Reshaping an antibody against an actinomycete enzyme

An arginine on a strand, with its long stem and flat, charged tip, is the most distinctive residue of this site, offering a binder both a surface to lean on and hydrogen bond donors. It belongs to our target, a catechol 2,3-dioxygenase-like lactoylglutathione lyase family enzyme from Actinomycetes. The binder is an antibody Fv. Every structure and outcome here comes from a prediction model, and none has been measured.

The target sequence: MIGRLRTVAIDCPDPEALAGFYSELLGLPVTERVDDWVVLAGDELPRIAFQRVPDHRPPAWPDPERPQQMHFDVWVDDIDAAEARVLDLGATPLARVEDDPDDLFRVYADPVGHPFCLEFSR

The starting antibody: VH: QVQLQESGPGLVKPSETLSLTCTVSGFDMSKYYIHWVRQAPGKGLEWLGVINTFGVENYNTPFTSRLTISVDTSKNQFSLKLSSVTAADTAVYYCARGKGVTMDHWGQGTLVTVSS VL: EIVLTQSPDFQSVTPKEKVTITCRASQSVYKLLHWYQQKPDQSPKLLIKHASTLLSGIPSRFSGSGSGTDFTLTINSLEAEDAATYYCQQILQFPWTFGQGTKLEIK

A model of the two together, with the target as the first chain:
């Protein structure tokens, strides 16, 4: 082990908007805010940060011409309630992958186009 | 006071391009999607597409080759262009605001008639 | 695409009666269904989101129920101002689709 993961940073056009979305999704408060950099952090590492990139081009998963840049996998206890909430927060649906009962997930675009998954069990 | 106002030409000839704008005010446009929905006379609602200020967009499948939705944040405007129109495109066109999938405020609509 | 079929297409109704409108989806949409009201010559107005959540400012005589493929909009004591066309909409997946509408008229 050479080091410890401290921060995962996500490029976006609007750090405040995206941090607000993931603060609700992950239950993490904003702990640092400057013009081009907003950080979410809980009691444990890693922190999740959002960095402003001018002219950020949204991904269009699964289009290979506009591939994902990264994504979060988020476990949820009640997939139907979680889905309703992320849609109300500005997510849009991309795919439902439920053909393997040991690997159930639904894919969404966040408000700036990054894909993320809600994972669940039945 | 949330406001959405559609504007456009009213009359468009067949095979030409229909162009509409939706001017918005009274809310932070960066926190919302704008949807376009149309309604042919005496008919139901048909969703056309959606965009936000970050360029996240989706289109109704039969329109993907003819329809472009865009945004100009400096003018507080969203735009719709529908190419190669026919009489079947005659409708009232609405823009509607939503934080995501929920269209909570609608413009008054603008009638576009496609006629030779 | 998900097809929504409303029933009935048209209903002539009497004030103070209970009115029920149904929406049936071609596949499960879970609770991801909205109801809209459109009065003559007006734009649509959102009444109910997520099958049963009443929007602020909507009279309590309106309610929604259902999940999966079968949904119901209920007007518990109809008022004359409720004469309108009602649409359901699914928000499970693109493209968003609406039901064909149910027109209510006062007898």
């Amino acid at each position: 082990m050479i080091g410890r993961l401290r921060t995962v940073a996500i490029d976006c056009p609007d750090p405040e908007a995206l941090a607000g979305f993931y603060s609700e999704l992950l239950g993490l408060p904003v702990t640092e805010r400057v013009d081009d950099w907003v950080v979410l952090a809980g009691d444990e590492l890693p922190r999740i940060a959002f960095q402003r990139v001018p002219d950020h081009r949204p991904p269009a998963w699964p289009d290979p011409e506009r591939p994902q840049q990264m994504h979060f996998d988020v476990w949820v206890d009640d997939i139907d309630a979680a889905e309703a909430r992320v849609l109300d927060l500005g997510a849009t649906p991309l795919a439902r992958v439920e053909d393997d009962p040991d690997d159930l997930f639904r894919v969404y675009a966040d408000p700036v186009g990054h894909p993320f998954c809600l994972e669940f069990s039945r | 006071q949330v406001q959405l106002q559609e504007s456009g030409p009213g009359l468009v000839k067949p095979s030409e391009t229909l162009s509409l704008t939706c001017t918005v005010s009274g809310f932070d446009m960066s926190k919302y999607y704008i949807h376009w929905v149309r309604q042919a006379p005496g008919k139901g609602l048909e969703w056309l597409g959606v965009i936000n200020t970050f360029g996240v967009e989706n289109y109704n499948t039969p329109f993907t080759s003819r329809l472009t939705i865009s945004v100009d944040t400096s003018k507080n405007q969203f735009s719709l262009k529908l190419s190669s129109v026919t009489a079947a495109d005659t409708a009232v066109y609405y823009c509607a605001r939503g934080k995501g999938v929920t269209m909570d405020h609608w413009g008054q609509g603008t009638l576009v008639t496609v006629s030779s | 695409e998900i097809v929504l079929t409303q029933s009935p297409d048209f209903q002539s109704v009497t004030p103070k009666e209970k009115v029920t409108i149904t929406c049936r989806a071609s596949q499960s949409v879970y609770k991801l269904l909205h109801w809209y009201q459109q009065k003559p010559d007006q734009s649509p107005k959102l009444l109910i989101k997520h099958a049963s959540t009443l929007l602020s400012g909507i009279p309590s005589r309106f309610s929604g129920s259902g999940s999966g493929t079968d949904f119901t909009l209920t007007i518990n004591s109809l008022e004359a101002e409720d004469a309108a066309t009602y649409y359901c909409q699914q928000i499970l997946q693109f493209p968003w689709t609406f039901g064909q509408g149910t027109k209510l008229e006062i007898k």

Numbering is sequential along each chain. Antibody residues are marked heavy or light, and the rest belong to the target. At the start, light Tyr30 and light Leu92 lie against that arginine, Arg96, while light Leu32 rests on the helix carrying Glu83, Ala84 and Leu87. The heavy chain covers the loops around Gly90, Pro111 and Pro13. Each candidate is compared with the parent sequence, the best design so far.

The first candidate changes heavy Phe54 to Tyr and light Leu92 to Asp, and is predicted to bind better. In CDR-H2, the ring still sits against Pro13, Asp14 and Val112, and its new hydroxyl hydrogen bonds to Asp14. In CDR-L3, nonpolar contact with Arg96 gives way to salt bridges with Arg96 and Arg106. Either change could be responsible, and both enter the parent sequence.

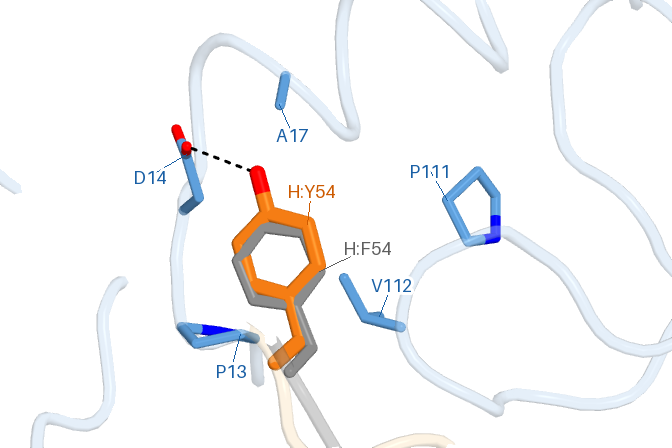
Heavy Phe54 to Tyr near Pro13, Asp14 and Val112, with the old side chain gray, the new one orange and target residues blue. These views use one predicted model apiece and draw its polar contacts as dashes; a bond that most other predictions lack is treated as absent in the text.

With light Asp92 to Ser, predicted affinity rises again. The salt bridges go, and serine hydrogen bonds to Arg96 through both backbone and side chain. Nearby, light Phe94 regains contact with Thr92 and light Trp96 meets Pro93, though some contact with Leu87 is lost. A small neutral residue may help the loop settle, which could matter more than pairing charges. Serine is kept.

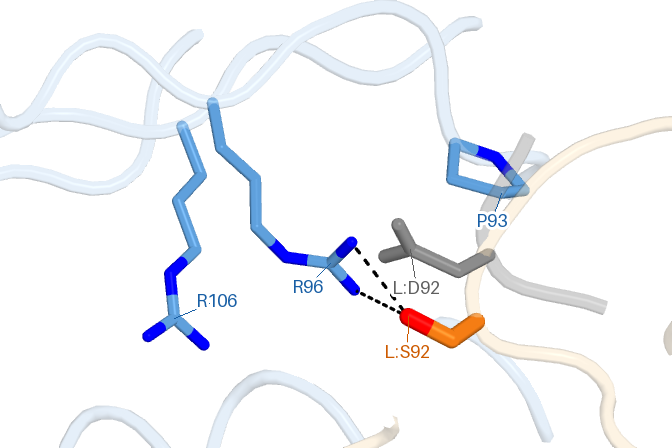
Light Asp92 to Ser, with Pro93, Arg96 and Arg106.

Reverting heavy Tyr54 to Phe leaves predicted affinity about the same. The hydrogen bond to Asp14 disappears, while the ring stays against Pro13, Asp14 and Val112. The hydroxyl therefore seems to add little, which suggests that the first candidate owes its gain mainly to light position 92. The parent sequence retains tyrosine.

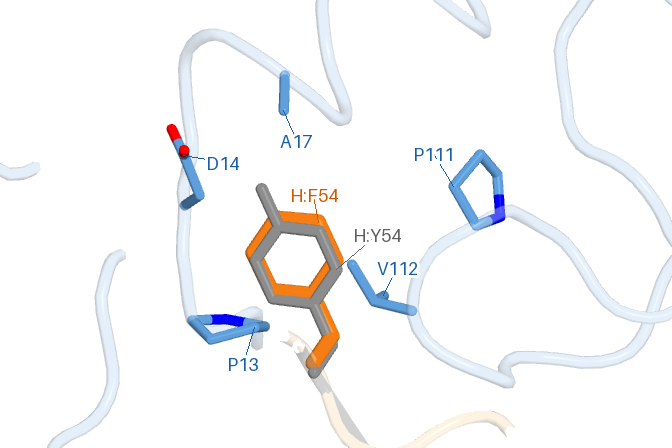
Heavy Tyr54 to Phe beside Pro13, Asp14 and Val112.

Changing heavy Val101 to Leu, in CDR-H3, gives a candidate that is expected to be a weaker binder. Valine lies against Thr92, and the longer leucine reaches Pro93 as well, but light His50 stops packing against Asp88. The added bulk may shift the fit elsewhere, so valine stays.

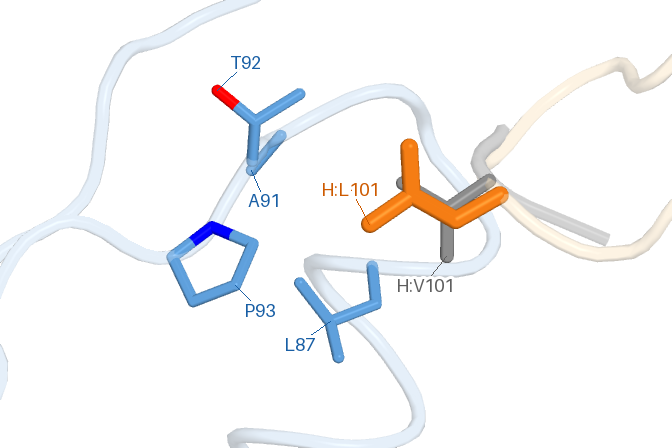
Heavy Val101 to Leu among Leu87, Thr92 and Pro93.

Next door, heavy Gly100 to Lys is predicted to bind far worse. Glycine only grazes Leu87, Asp88 and Gly90, and with lysine the model cannot place the antibody reliably. There may be no room for a long side chain, or the loop may need a backbone shape that glycine adopts most easily. The change is dropped.

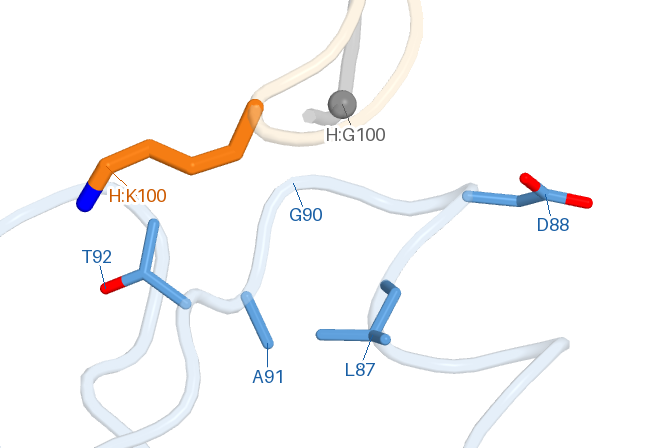
Heavy Gly100 to Lys, overlaid on the earlier design's pose near Leu87, Asp88 and Gly90.

Back in CDR-L3, the next candidate changes light Trp96 to Leu, and its predicted affinity is higher. Tryptophan leans on Pro93, whereas leucine makes no lasting contact with the target. Heavy Val101 recovers its contact with Leu87, and light Ser92 now bonds to Arg96 through its backbone alone. This position usually lies where the heavy and light chains meet, so a smaller side chain may help neighboring loops fit. Leucine joins the parent sequence.

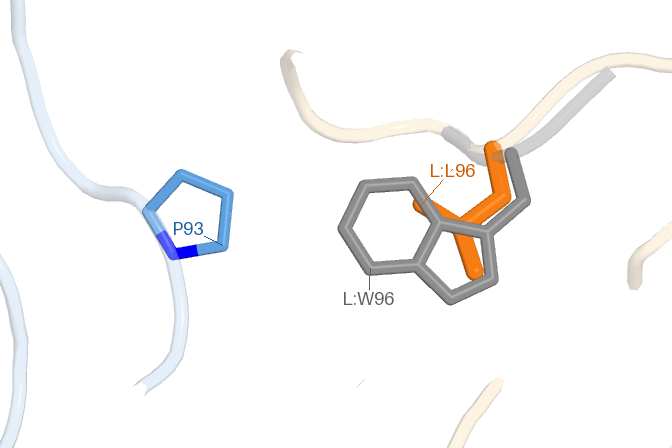
Light Trp96 to Leu, shown with Pro93.

Pairing heavy Gly55 to Lys with light His50 to Gly leaves predicted affinity essentially level. In CDR-H2, lysine merely brushes Pro58, as glycine does. In CDR-L2, removing histidine gives up contact with Ala84 and a hydrogen bond to Asp88. Elsewhere, heavy Val56 picks up Gly113 and heavy Val101 loses Leu87. The changes could each be harmless or could offset one another, and neither is carried forward.

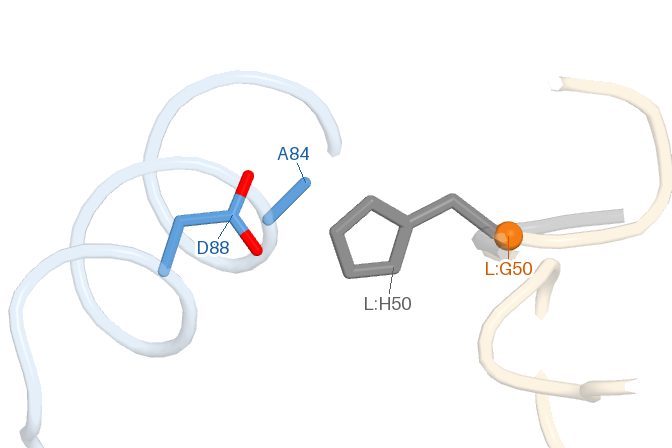
Light His50 to Gly beside Ala84 and Asp88.

With light Phe94 to Pro, predicted affinity falls sharply. The CDR-L3 phenylalanine spans Thr92 and Pro93, while proline reaches only Pro93. New contacts elsewhere, including light Tyr30 with Asp80 and light Leu32 with Ala84, do not make up the difference. The cost may come from losing the broad ring, from proline constraining the backbone, or both. Phenylalanine stays.

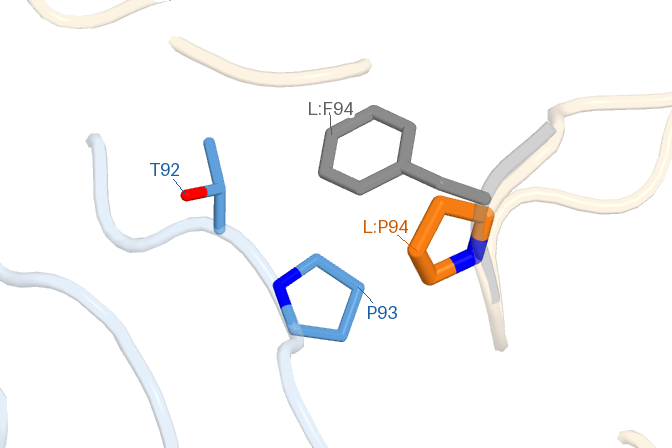
Light Phe94 to Pro, with Thr92 and Pro93.

A candidate combining heavy Tyr33 to Glu and heavy Asn52 to Ser is expected to be a much weaker binder. The CDR-H1 tyrosine rests on Gly90 and Thr92 and hydrogen bonds to the Gly90 backbone, but glutamate finds no stable partner. In CDR-H2, asparagine bonds to the Pro111 backbone, while the shorter serine hardly reaches that residue. Both losses plausibly matter, though this pair cannot separate them. The parent sequence stands.

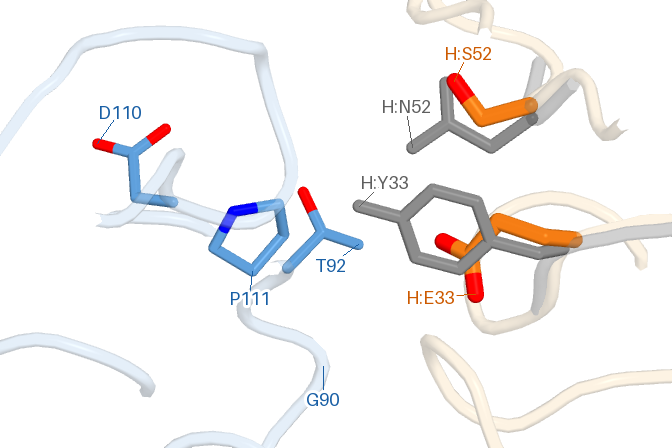
Heavy Tyr33 to Glu and heavy Asn52 to Ser, with Gly90, Thr92, Asp110 and Pro111.

On its own, heavy Tyr33 to Asp is also predicted to bind much worse. Tyrosine's hold on Gly90 and Thr92 is removed, and no dependable arrangement of the complex emerges. Neither aspartate nor glutamate offers a flat ring or, when charged, a side-chain hydrogen bond donor, which may explain why both candidates fare poorly. Tyrosine is retained.

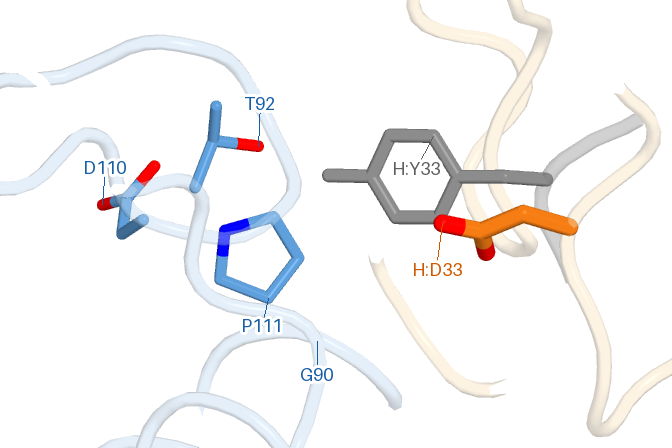
Heavy Tyr33 to Asp near Gly90, Thr92, Asp110 and Pro111.

Changing light Ser92 to Phe lowers predicted affinity. The backbone hydrogen bond to Arg96 survives and the new ring lies against that arginine, but light Tyr30 loses its own contact with it. The phenylalanine seems to displace an existing partner, so the extra surface brings no net benefit. Serine remains.

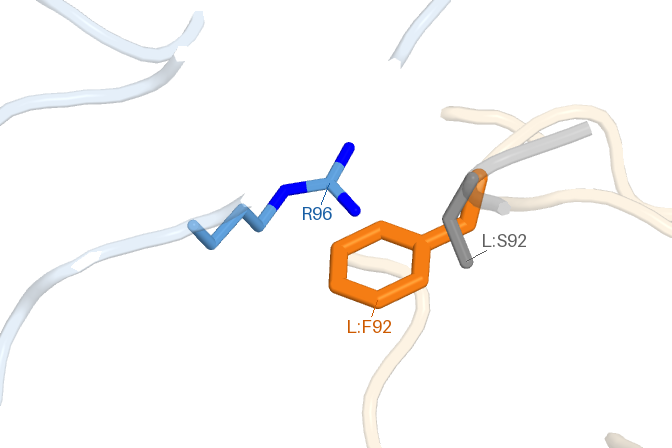
Light Ser92 to Phe beside Arg96.

For heavy Gly100 to Tyr, predicted affinity is far lower. Glycine skims Leu87 and Gly90, whereas the tyrosine candidate has no trustworthy placement on the target. Since tyrosine is neutral, positive charge is unlikely to be the whole explanation for the earlier lysine result. Glycine stays.

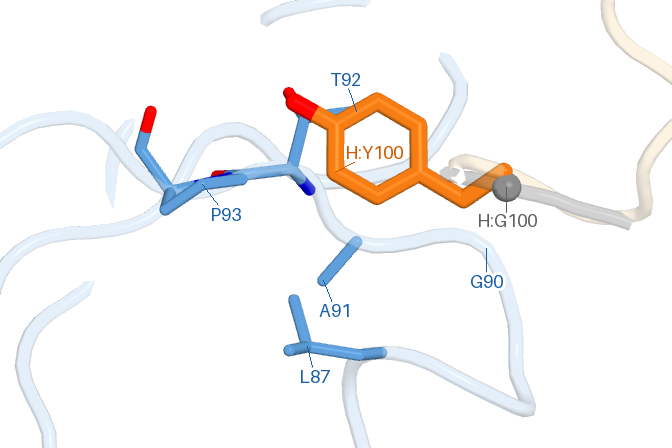
Heavy Gly100 to Tyr, overlaid on the earlier design's pose near Leu87, Gly90 and Thr92.

Together, light Lys31 to Phe and light Ser92 to Leu are predicted to make binding much worse. In CDR-L1, lysine has no persistent target contact, while phenylalanine meets Asp80 and Ala84. Leucine rests on Arg96 but lacks serine's backbone hydrogen bond. Losing that bond may be costly, as may covering acidic Asp80 with a nonpolar ring. Neither change can take the blame alone, and both are discarded.

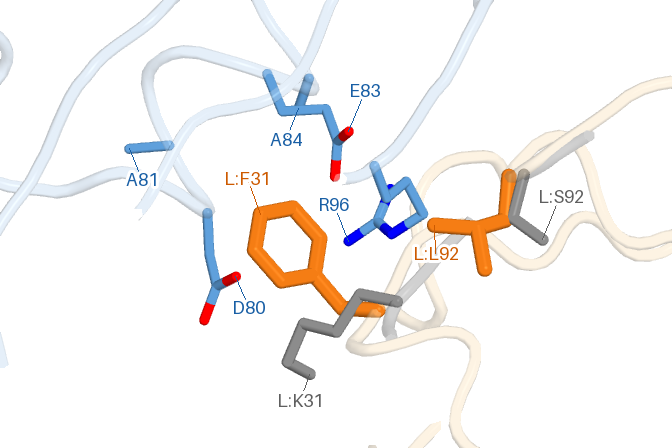
Light Lys31 to Phe and light Ser92 to Leu, with Asp80, Ala84 and Arg96.

With heavy Gly100 to Phe, predicted affinity falls steeply. Glycine's faint contact with Leu87 and Gly90 again gives way to a complex the model cannot settle on. Lysine, tyrosine and phenylalanine all point to a limit on space or backbone shape, although small replacements are untested. The parent sequence is unchanged.

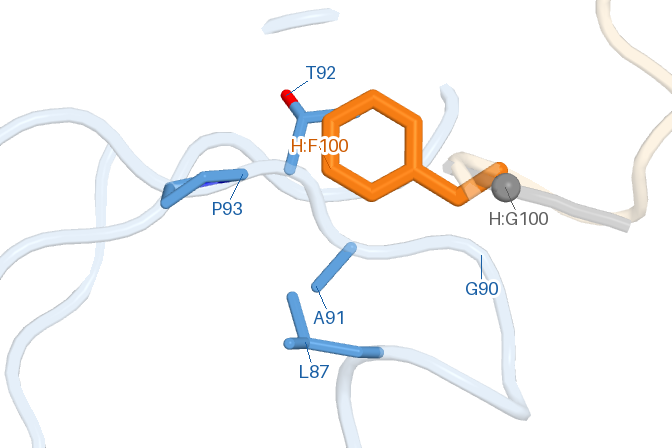
Heavy Gly100 to Phe, overlaid on the earlier design's pose near Leu87, Gly90 and Thr92.

The best design overall is the sixth candidate, which differs from the start by heavy Phe54 to Tyr, light Leu92 to Ser and light Trp96 to Leu. It is expected to be a much stronger binder than the starting antibody, and its interface is modelled with confidence.

Its sequence: VH: QVQLQESGPGLVKPSETLSLTCTVSGFDMSKYYIHWVRQAPGKGLEWLGVINTYGVENYNTPFTSRLTISVDTSKNQFSLKLSSVTAADTAVYYCARGKGVTMDHWGQGTLVTVSS VL: EIVLTQSPDFQSVTPKEKVTITCRASQSVYKLLHWYQQKPDQSPKLLIKHASTLLSGIPSRFSGSGSGTDFTLTINSLEAEDAATYYCQQISQFPLTFGQGTKLEIK

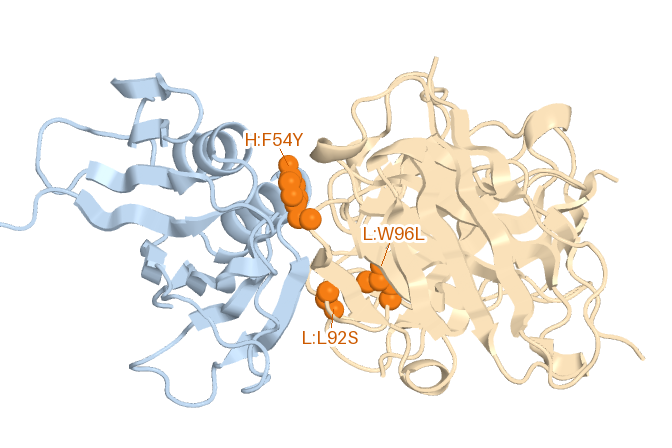
The whole final complex, with the target pale blue, the antibody pale orange and side chains that differ from the start as orange spheres.

The predictions favor a binder that covers the stretch from Gly90 to Pro93 with aromatic rings, supplied by heavy Tyr33 and light Phe94, and that hydrogen bonds to the target's backbone through heavy Tyr33 and probably heavy Asn52. Against Pro13, Asp14 and Val112, either phenylalanine or tyrosine serves at heavy position 54. At Arg96, they favor a small polar serine at light position 92, with light Tyr30 lying along the arginine. Light Leu32 on the helix and the salt bridge from light Lys49 to Asp88 round out the interface, though neither is tested by a change.

Elsewhere the predictions favor modest size: glycine at heavy position 100, valine over leucine at heavy position 101, and leucine over tryptophan at light position 96. They argue against large side chains at heavy position 100, acidic ones at heavy position 33, proline at light position 94 and bulky nonpolar ones at light position 92.